An antibody Fv against a helix-turn-helix protein

The starting design was an antibody Fv, modelled with both its heavy chain (HC) and light chain (LC) resting against a DNA-binding helix-turn-helix protein. No one measured binding here: every structure and every effect described came from a computer prediction. Residues are numbered sequentially along each chain, and those without an HC or LC label belong to the target.

The target: MNRFRVRSGALEKIMQERFLSVLELSKISGLSRPSLYSIINEKVSYVRVANCKKLADALEVSVEDIFFIENDDR

The starting Fv: VH: EVQLVESGGGLVQPGRSLRLSCAASGFTISNYVMHWARQVPGKGLEWVSGINYDSSTKEYADSVKGRFAMSRDNAKNSLYLEMNSLRTEDTALYYCAKFAYSDSDDDEHLVDVWGQGTTVTVSS VL: DIQMTQSPSSLSASVGDRVTITCRASQSVAILLSWYQQKPGKAPKLLINSASTLQSGVPPWFSGSGSGTDFTLTISSLQPEDFATYYCQQRFPPPYTFGQGTKVEIK

Structure prediction before any mutation:
Amino acid sequence: MNRFRVRSGALEKIMQERFLSVLELSKISGLSRPSLYSIINEKVSYVRVANCKKLADALEVSVEDIFFIENDDR
Amino acid sequence: EVQLVESGGGLVQPGRSLRLSCAASGFTISNYVMHWARQVPGKGLEWVSGINYDSSTKEYADSVKGRFAMSRDNAKNSLYLEMNSLRTEDTALYYCAKFAYSDSDDDEHLVDVWGQGTTVTVSS
Amino acid sequence: DIQMTQSPSSLSASVGDRVTITCRASQSVAILLSWYQQKPGKAPKLLINSASTLQSGVPPWFSGSGSGTDFTLTISSLQPEDFATYYCQQRFPPPYTFGQGTKVEIK
């Protein structure tokens, strides 16, 4: 099963480059503010594929710009 | 009273440089992203540049990138626009601005603030 | 750069008319779209932020709608003070491009 982890600092860098707030990102992605803070602050080990896609689509970047795939078949 | 006041405009020849200033009063710019915009008389608005609160991110319109440099001095509550290699198409009324953002408990984030502008004329 | 195209470029209308101005982005800007009013010799005034959020002090006959690439500013009953030029601006990625403007004239 593929699992997605956030690249440290990647989302924050995109937000800074676009002057984009967490509230605005929540509005355009459909993710709640608590969920976004958990991702930004790395309070969760993995992010569901659907939420990775929502976030990448909202920012019009690839999923791989924000997340990387970690295989956990062991 | 919340206010932005631009200064430093004038008449310059093409290829020369000019430095615009913007002084804020009634609020502290240190917590806000700040912007420059311009408008050719009788024409539309053009966004020029933006700078985040600690100057770590600066963004420019393609038409000015590489020629203009935006900066801020939070201790003096002021913004600057250094305009180099000026062209006739840079002739405009230049505004500094704070744009409203909906991501704050601070009421000052909820409103735009624009100056009255300073005129730059680039002509030989 | 994201191109913002307003339609129409100008229009003539009478007091009391319903006026609709559209703004189309060349690619999605989500809901990060603002509408401005500008009168001659004045700085722009923000009317609507984030596509539909009416700013404090703006008359209730202004409204905004849309998301993605297609946005609308509506003046439900045009008043004498509403004859002005209107601009959309996207605030999603820099450069924060404006539309070319829509001049609303009396007649």
């Amino acid at each position: 099963m593929n699992r997605f982890r956030v690249r440290s600092g990647a989302l924050e860098k995109i937000m800074q480059e676009r002057f984009l707030s967490v509230l605005e990102l929540s509005k355009i992605s459909g993710l709640s503010r608590p969920s976004l803070y958990s991702i930004i602050n790395e309070k969760v080990s993995y992010v569901r594929v659907a939420n990775c896609k929502k976030l990448a689509d909202a920012l019009e970047v690839s999923v791989e710009d924000i997340f990387f795939i970690e295989n956990d078949d062991r | 009273e919340v206010q932005l006041v631009e200064s430093g405009g004038g008449l310059v020849q093409p290829g020369r440089s000019l430095r615009l200033s913007c002084a804020a009063s009634g609020f502290t710019i240190s917590n806000y992203v700040m912007h420059w915009a311009r408008q050719v008389p009788g024409k539309g608005l053009e966004w020029v540049s933006g700078i985040n609160y600690d100057s770590s991110t600066k963004e420019y319109a393609d038409s000015v990138k590489g020629r203009f440099a935006m900066s801020r001095d939070n201790a003096k509550n002021s913004l600057y626009l250094e305009m180099n290699s000026l062209r006739t198409e840079d002739t405009a009324l230049y505004y500094c601005a704070k744009f409203a953002y909906s991501d704050s408990d601070d009421d000052e984030h909820l409103v735009d603030v624009w100056g009255q502008g300073t005129t730059v004329t680039v002509s030989s | 750069d994201i191109q913002m195209t307003q339609s129409p470029s100008s229009l003539s209308a009478s007091v009391g008319d319903r006026v609709t101005i559209t703004c189309r982005a060349s690619q999605s800007v989500a809901i990060l779209l603002s509408w401005y009013q500008q009168k001659p010799g004045k700085a722009p005034k923000l009317l609507i932020n984030s596509a539909s959020t009416l700013q404090s002090g703006v008359p209730p006959w202004f409204s905004g709608s849309g998301s993605g690439t297609d946005f609308t500013l509506t003046i439900s009953s045009l008043q004498p003070e509403d004859f002005a030029t209107y601009y959309c601006q996207q605030r999603f990625p820099p450069p924060y491009t404006f539309g070319q403007g829509t001049k609303v004239e009396i007649k």

In the starting model, HC V33, N52, T57 and E59 gathered around F19, a loop residue of the target, with HC T57 also reaching Q16. From the other side, LC P94 lay against R18 and F19, while LC Y96 touched F19 and hydrogen-bonded to the backbone of R18. Along the following target helix, HC D103 met L23, HC Y101 met E24, and LC A30, I31 and L32 together covered E24, K27 and I28. LC F92 spanned I28, L59 and E60. Each candidate was built on the current lead, initially this design, and compared with it.

The first candidate, HC N52E, was predicted to weaken binding severely. The asparagine in CDR-H2 had rested against F19, whereas the glutamate version could not be placed on the target with confidence. A longer, negatively charged side chain is plausibly a poor neighbor for an aromatic ring in close quarters. The substitution was dropped.

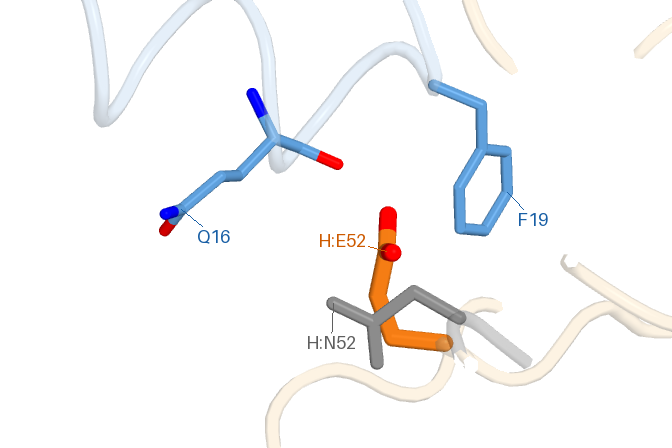
HC N52E near Q16 and F19, overlaid on the earlier pose, with the old side chain in gray, the new one in orange and target residues in blue. Throughout, dashed lines are the polar contacts of just the one model drawn; the discussion ignores those that don't recur across predictions.

With LC Y96I, predicted binding was essentially unchanged. Isoleucine at this CDR-L3 position gave up both the hydrogen bond to the R18 backbone and the contact with F19, and found no lasting partner. Nearby, LC F92 shifted from L59 and E60 to L20. The tyrosine's contacts thus seemed dispensable, but nothing was gained overall, and the current lead stayed.

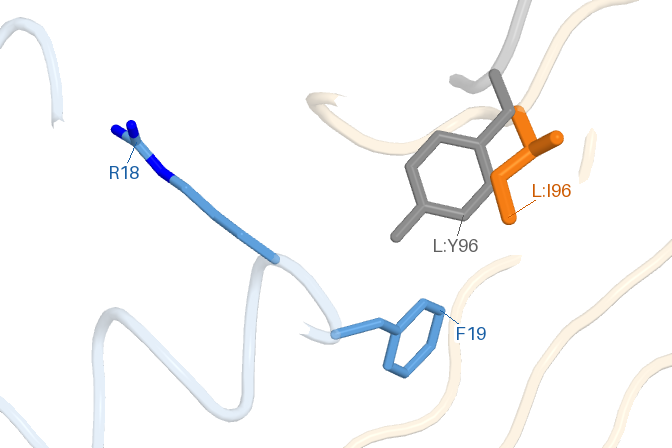
LC Y96I beside R18 and F19.

Threonine at the same position, LC Y96T, was predicted to weaken binding, and it left the pose uncertain. Loss of the tyrosine's contacts could hardly be the whole reason, since isoleucine had lost them too. Perhaps the site needed some hydrophobic bulk, which a small polar residue could not supply. The tyrosine remained.

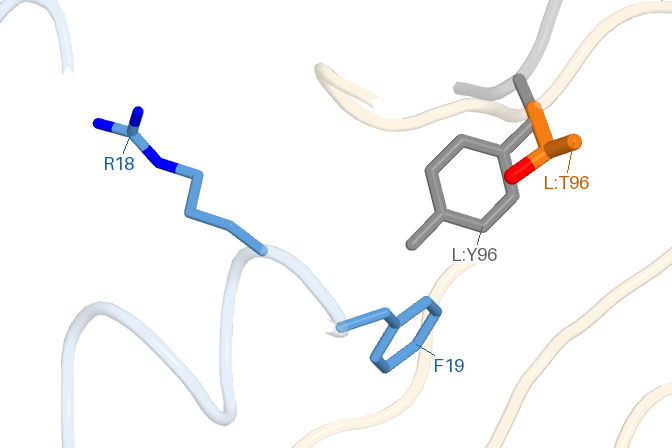
LC Y96T beside R18 and F19.

LC A30E was also predicted to weaken binding. The small alanine in CDR-L1 had sat against I28, and with glutamate no reliable complex emerged. The substitution would bring a carboxylate toward a hydrophobic side chain and into the neighborhood of the acidic D57 and E60, either of which could be costly. It was not kept.

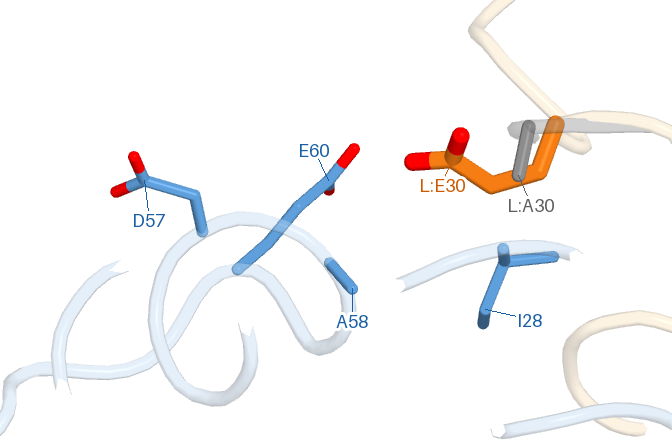
LC A30E with I28, D57, A58 and E60.

The candidate carrying LC P93F was predicted to strengthen binding. Proline at this CDR-L3 position had only grazed R18, but phenylalanine lay properly against it, although LC F92 lost its contact with I28. An aromatic ring offers a broad surface to arginine's long side chain and can attract its positive charge, which may explain the gain. This became the current lead.

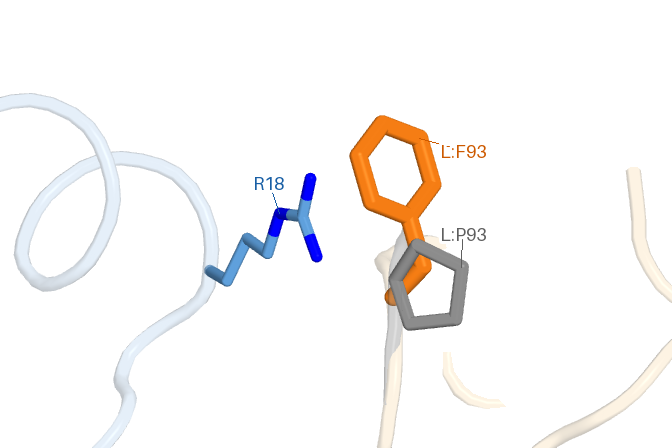
LC P93F next to R18.

Weaker binding was predicted for the pair HC V33T/Y101R. In CDR-H1, threonine still touched F19 as valine had. In CDR-H3, the tyrosine, which in the current lead rested on S21, gave way to an arginine that formed a salt bridge with E24. An exposed salt bridge may be worth little in competition with water, and a hydroxyl beside F19 may serve less well than a methyl group. The two effects could not be separated, and neither substitution was retained.

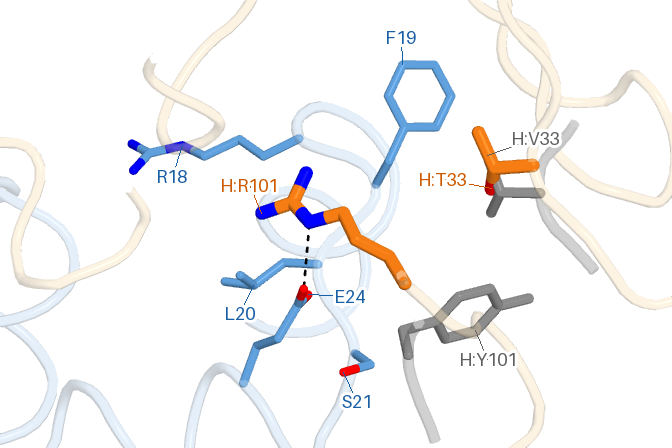
HC V33T/Y101R with R18, F19, L20, S21 and E24.

HC E59S made no appreciable difference to predicted binding. Serine in CDR-H2 kept the contact that glutamate had made with F19, and HC D103 picked up a contact with S21. Apparently neither the length nor the charge of this side chain mattered much. The current lead kept its glutamate.

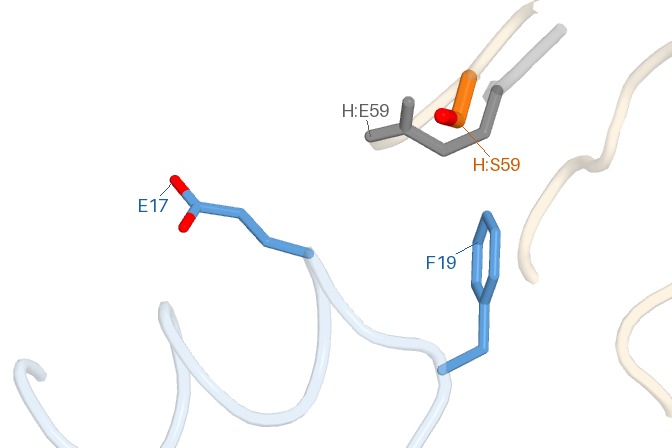
HC E59S near E17 and F19.

A single added methylene, in LC V29I, was predicted to weaken binding. Neither valine nor isoleucine made a persistent contact with the target, so the contacts offered no explanation. The larger residue might have disturbed CDR-L1, whose next three residues all met the target, but that was conjecture. Valine stayed.

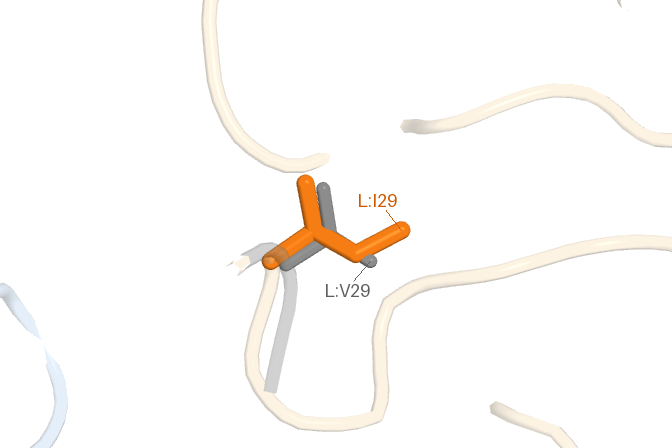
LC V29I, with no target residue close enough to be drawn.

For LC F92Y, the prediction was stronger binding. The phenylalanine in CDR-L3 had leaned on L59 and E60, whereas the tyrosine hydrogen-bonded to the backbone of A58. A hydrogen bond from LC S28 to E60 disappeared in the process. The new hydroxyl probably let a ring of nearly the same size anchor itself to the main chain at the end of a helix, where carbonyl groups often lack partners. This candidate took over as the current lead.

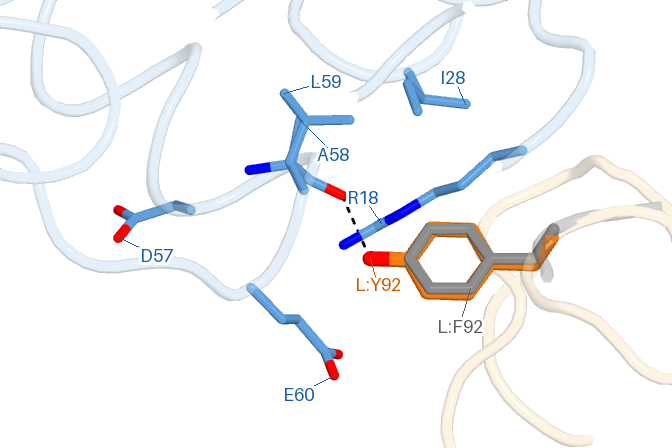
LC F92Y among R18, I28, D57, A58, L59 and E60.

Combining HC Y32F with LC Y92F was predicted to weaken binding. HC position 32, in CDR-H1, had no regular contact with the target as either residue. At LC position 92, the bond to A58 vanished and the ring returned to L59 and E60. Because this undid a substitution that had helped on its own, the lost hydroxyl there was the likelier cause, though HC Y32F could have contributed. Both were set aside.

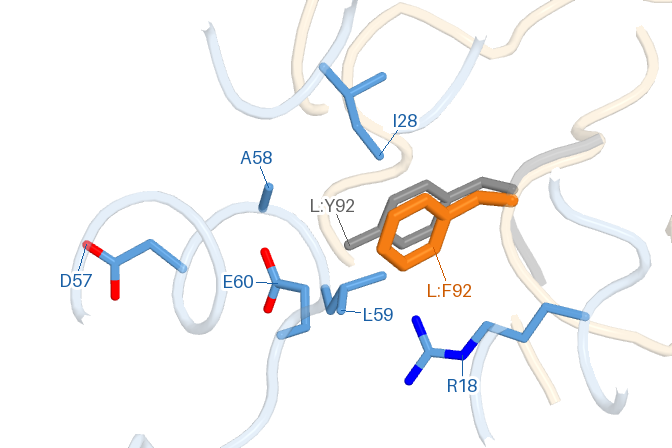
LC Y92F among R18, I28, D57, A58, L59 and E60.

LC Y92K was predicted to weaken binding sharply. In place of the tyrosine's bond to A58, there was no dependable docking arrangement at all. Lysine can donate hydrogen bonds and might have seemed suited to the nearby acidic residues, but its flexible, charged chain was presumably no replacement for a flat ring. The current lead was unchanged.

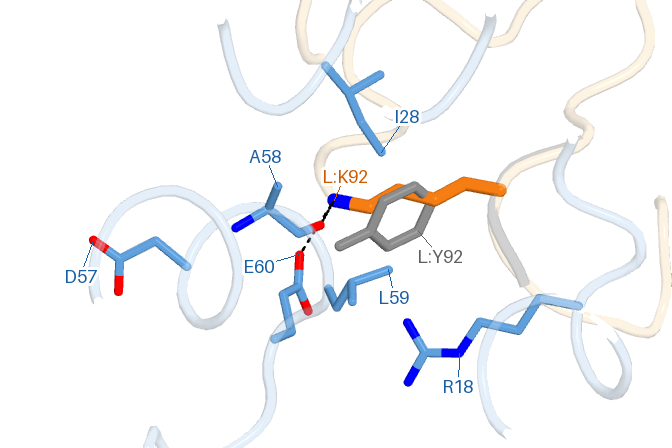
LC Y92K among R18, I28, D57, A58, L59 and E60.

A large loss of binding was likewise predicted for HC D103H together with LC L32S. The CDR-H3 aspartate had only brushed S21, V22, L23 and Y37, while the CDR-L1 leucine had pressed against E24 and I28. With both replaced, the position of the Fv became uncertain. Serine would remove much of the hydrophobic cover over I28, a reasonable suspect, but the bulkier histidine could also have interfered. Neither was carried forward.

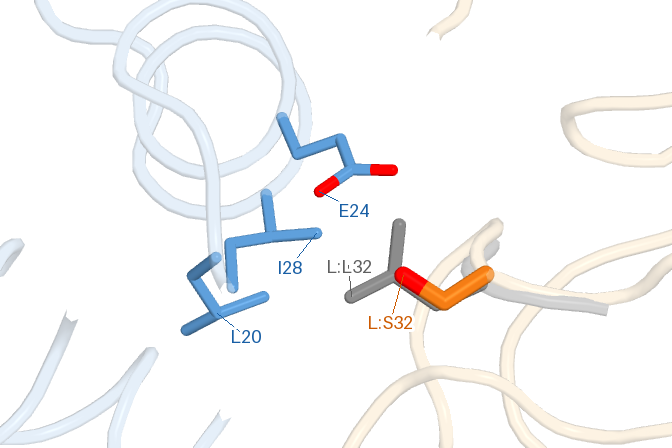
LC L32S with L20, E24 and I28, overlaid on the earlier pose.

Introducing tryptophan, as LC Y92W, was predicted to weaken binding greatly. The tyrosine that had bonded to A58 was gone, and the model settled on no trustworthy pose. Aromatic character alone was evidently insufficient. Taken with phenylalanine and lysine, this suggested a site that fitted a single six-membered ring, preferably with a hydroxyl at its tip. Tyrosine was retained.

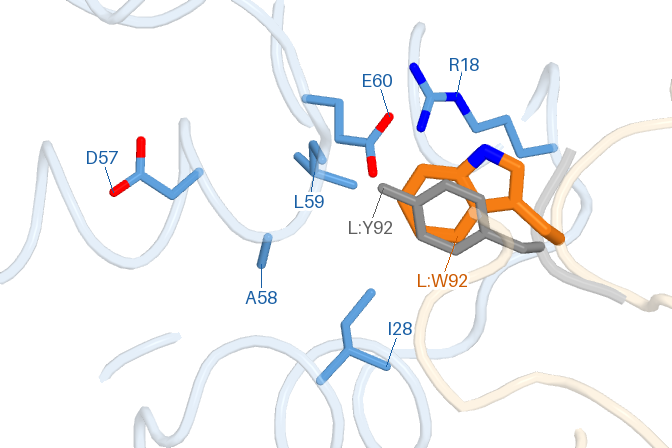
LC Y92W among R18, I28, D57, A58, L59 and E60.

HC T57V together with LC Y96I was predicted to strengthen binding. Valine in CDR-H2 preserved threonine's contacts with Q16 and F19 and added one with E17. Isoleucine again surrendered the tyrosine's contacts with R18 and F19. Since LC Y96I alone had been neutral in an earlier background, the valine was the more likely source of the gain, perhaps by offering a fully nonpolar surface beside F19. It was never tested alone, however. Both substitutions entered the current lead.

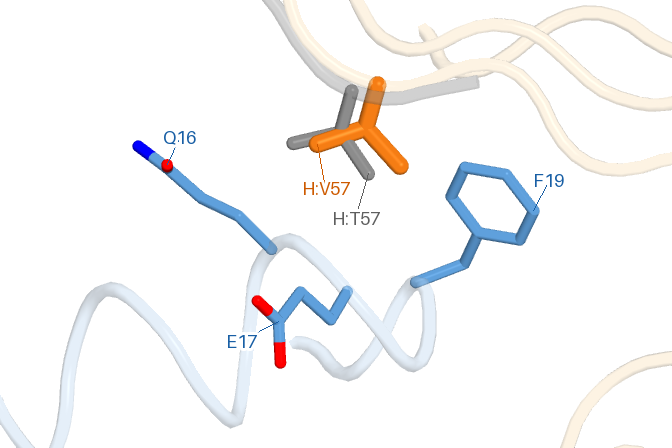
HC T57V with Q16, E17 and F19.

Predicted binding stayed about level with HC Y53S and LC I31L. The CDR-H2 tyrosine had made only glancing contact with Q16, and serine made none that lasted. In CDR-L1, leucine rested on K27 just as isoleucine had. LC S50 gained a packing contact with K27 and LC Y92 one with I28, but these brought no net benefit, so the pair was not adopted.

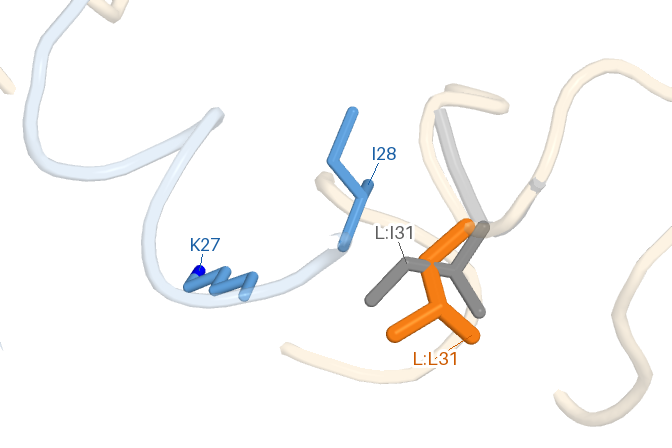
LC I31L beside K27 and I28.

The best design overall therefore carried HC T57V and LC F92Y/P93F/Y96I. It was predicted to bind much more strongly than the starting Fv, and its interface was modelled with confidence.

Its sequence: VH: EVQLVESGGGLVQPGRSLRLSCAASGFTISNYVMHWARQVPGKGLEWVSGINYDSSVKEYADSVKGRFAMSRDNAKNSLYLEMNSLRTEDTALYYCAKFAYSDSDDDEHLVDVWGQGTTVTVSS VL: DIQMTQSPSSLSASVGDRVTITCRASQSVAILLSWYQQKPGKAPKLLINSASTLQSGVPPWFSGSGSGTDFTLTISSLQPEDFATYYCQQRYFPPITFGQGTKVEIK

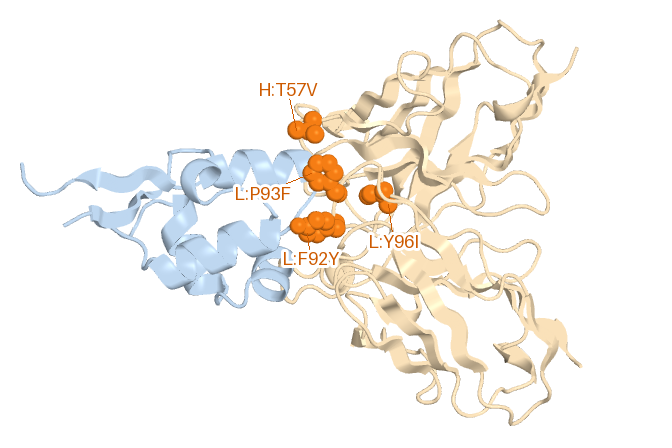
The whole final complex, with the target in pale blue, the Fv in pale orange and the side chains that differ from the start as orange spheres.

For this target, the predictions favored a close, largely uncharged fit around F19, supplied by HC V33, N52 and V57 and LC P94, with room for either glutamate or serine at HC position 59. They favored an aromatic ring against R18 at LC position 93, and a tyrosine at LC position 92 reaching the backbone of A58. LC position 96 accepted tyrosine or isoleucine. Along the helix bearing E24, K27 and I28, the preferred design kept a small LC A30 and hydrophobic LC I31 and L32, with LC S50 hydrogen-bonding to K27 and HC Y101 resting on nearby S21.

The predictions argued against glutamate at HC position 52 or LC position 30, lysine or tryptophan at LC position 92, threonine at LC position 96, and isoleucine at LC position 29. More tentatively, since the evidence came from paired substitutions, they discouraged shrinking LC L32 or trading the ring of HC Y101 for a salt bridge.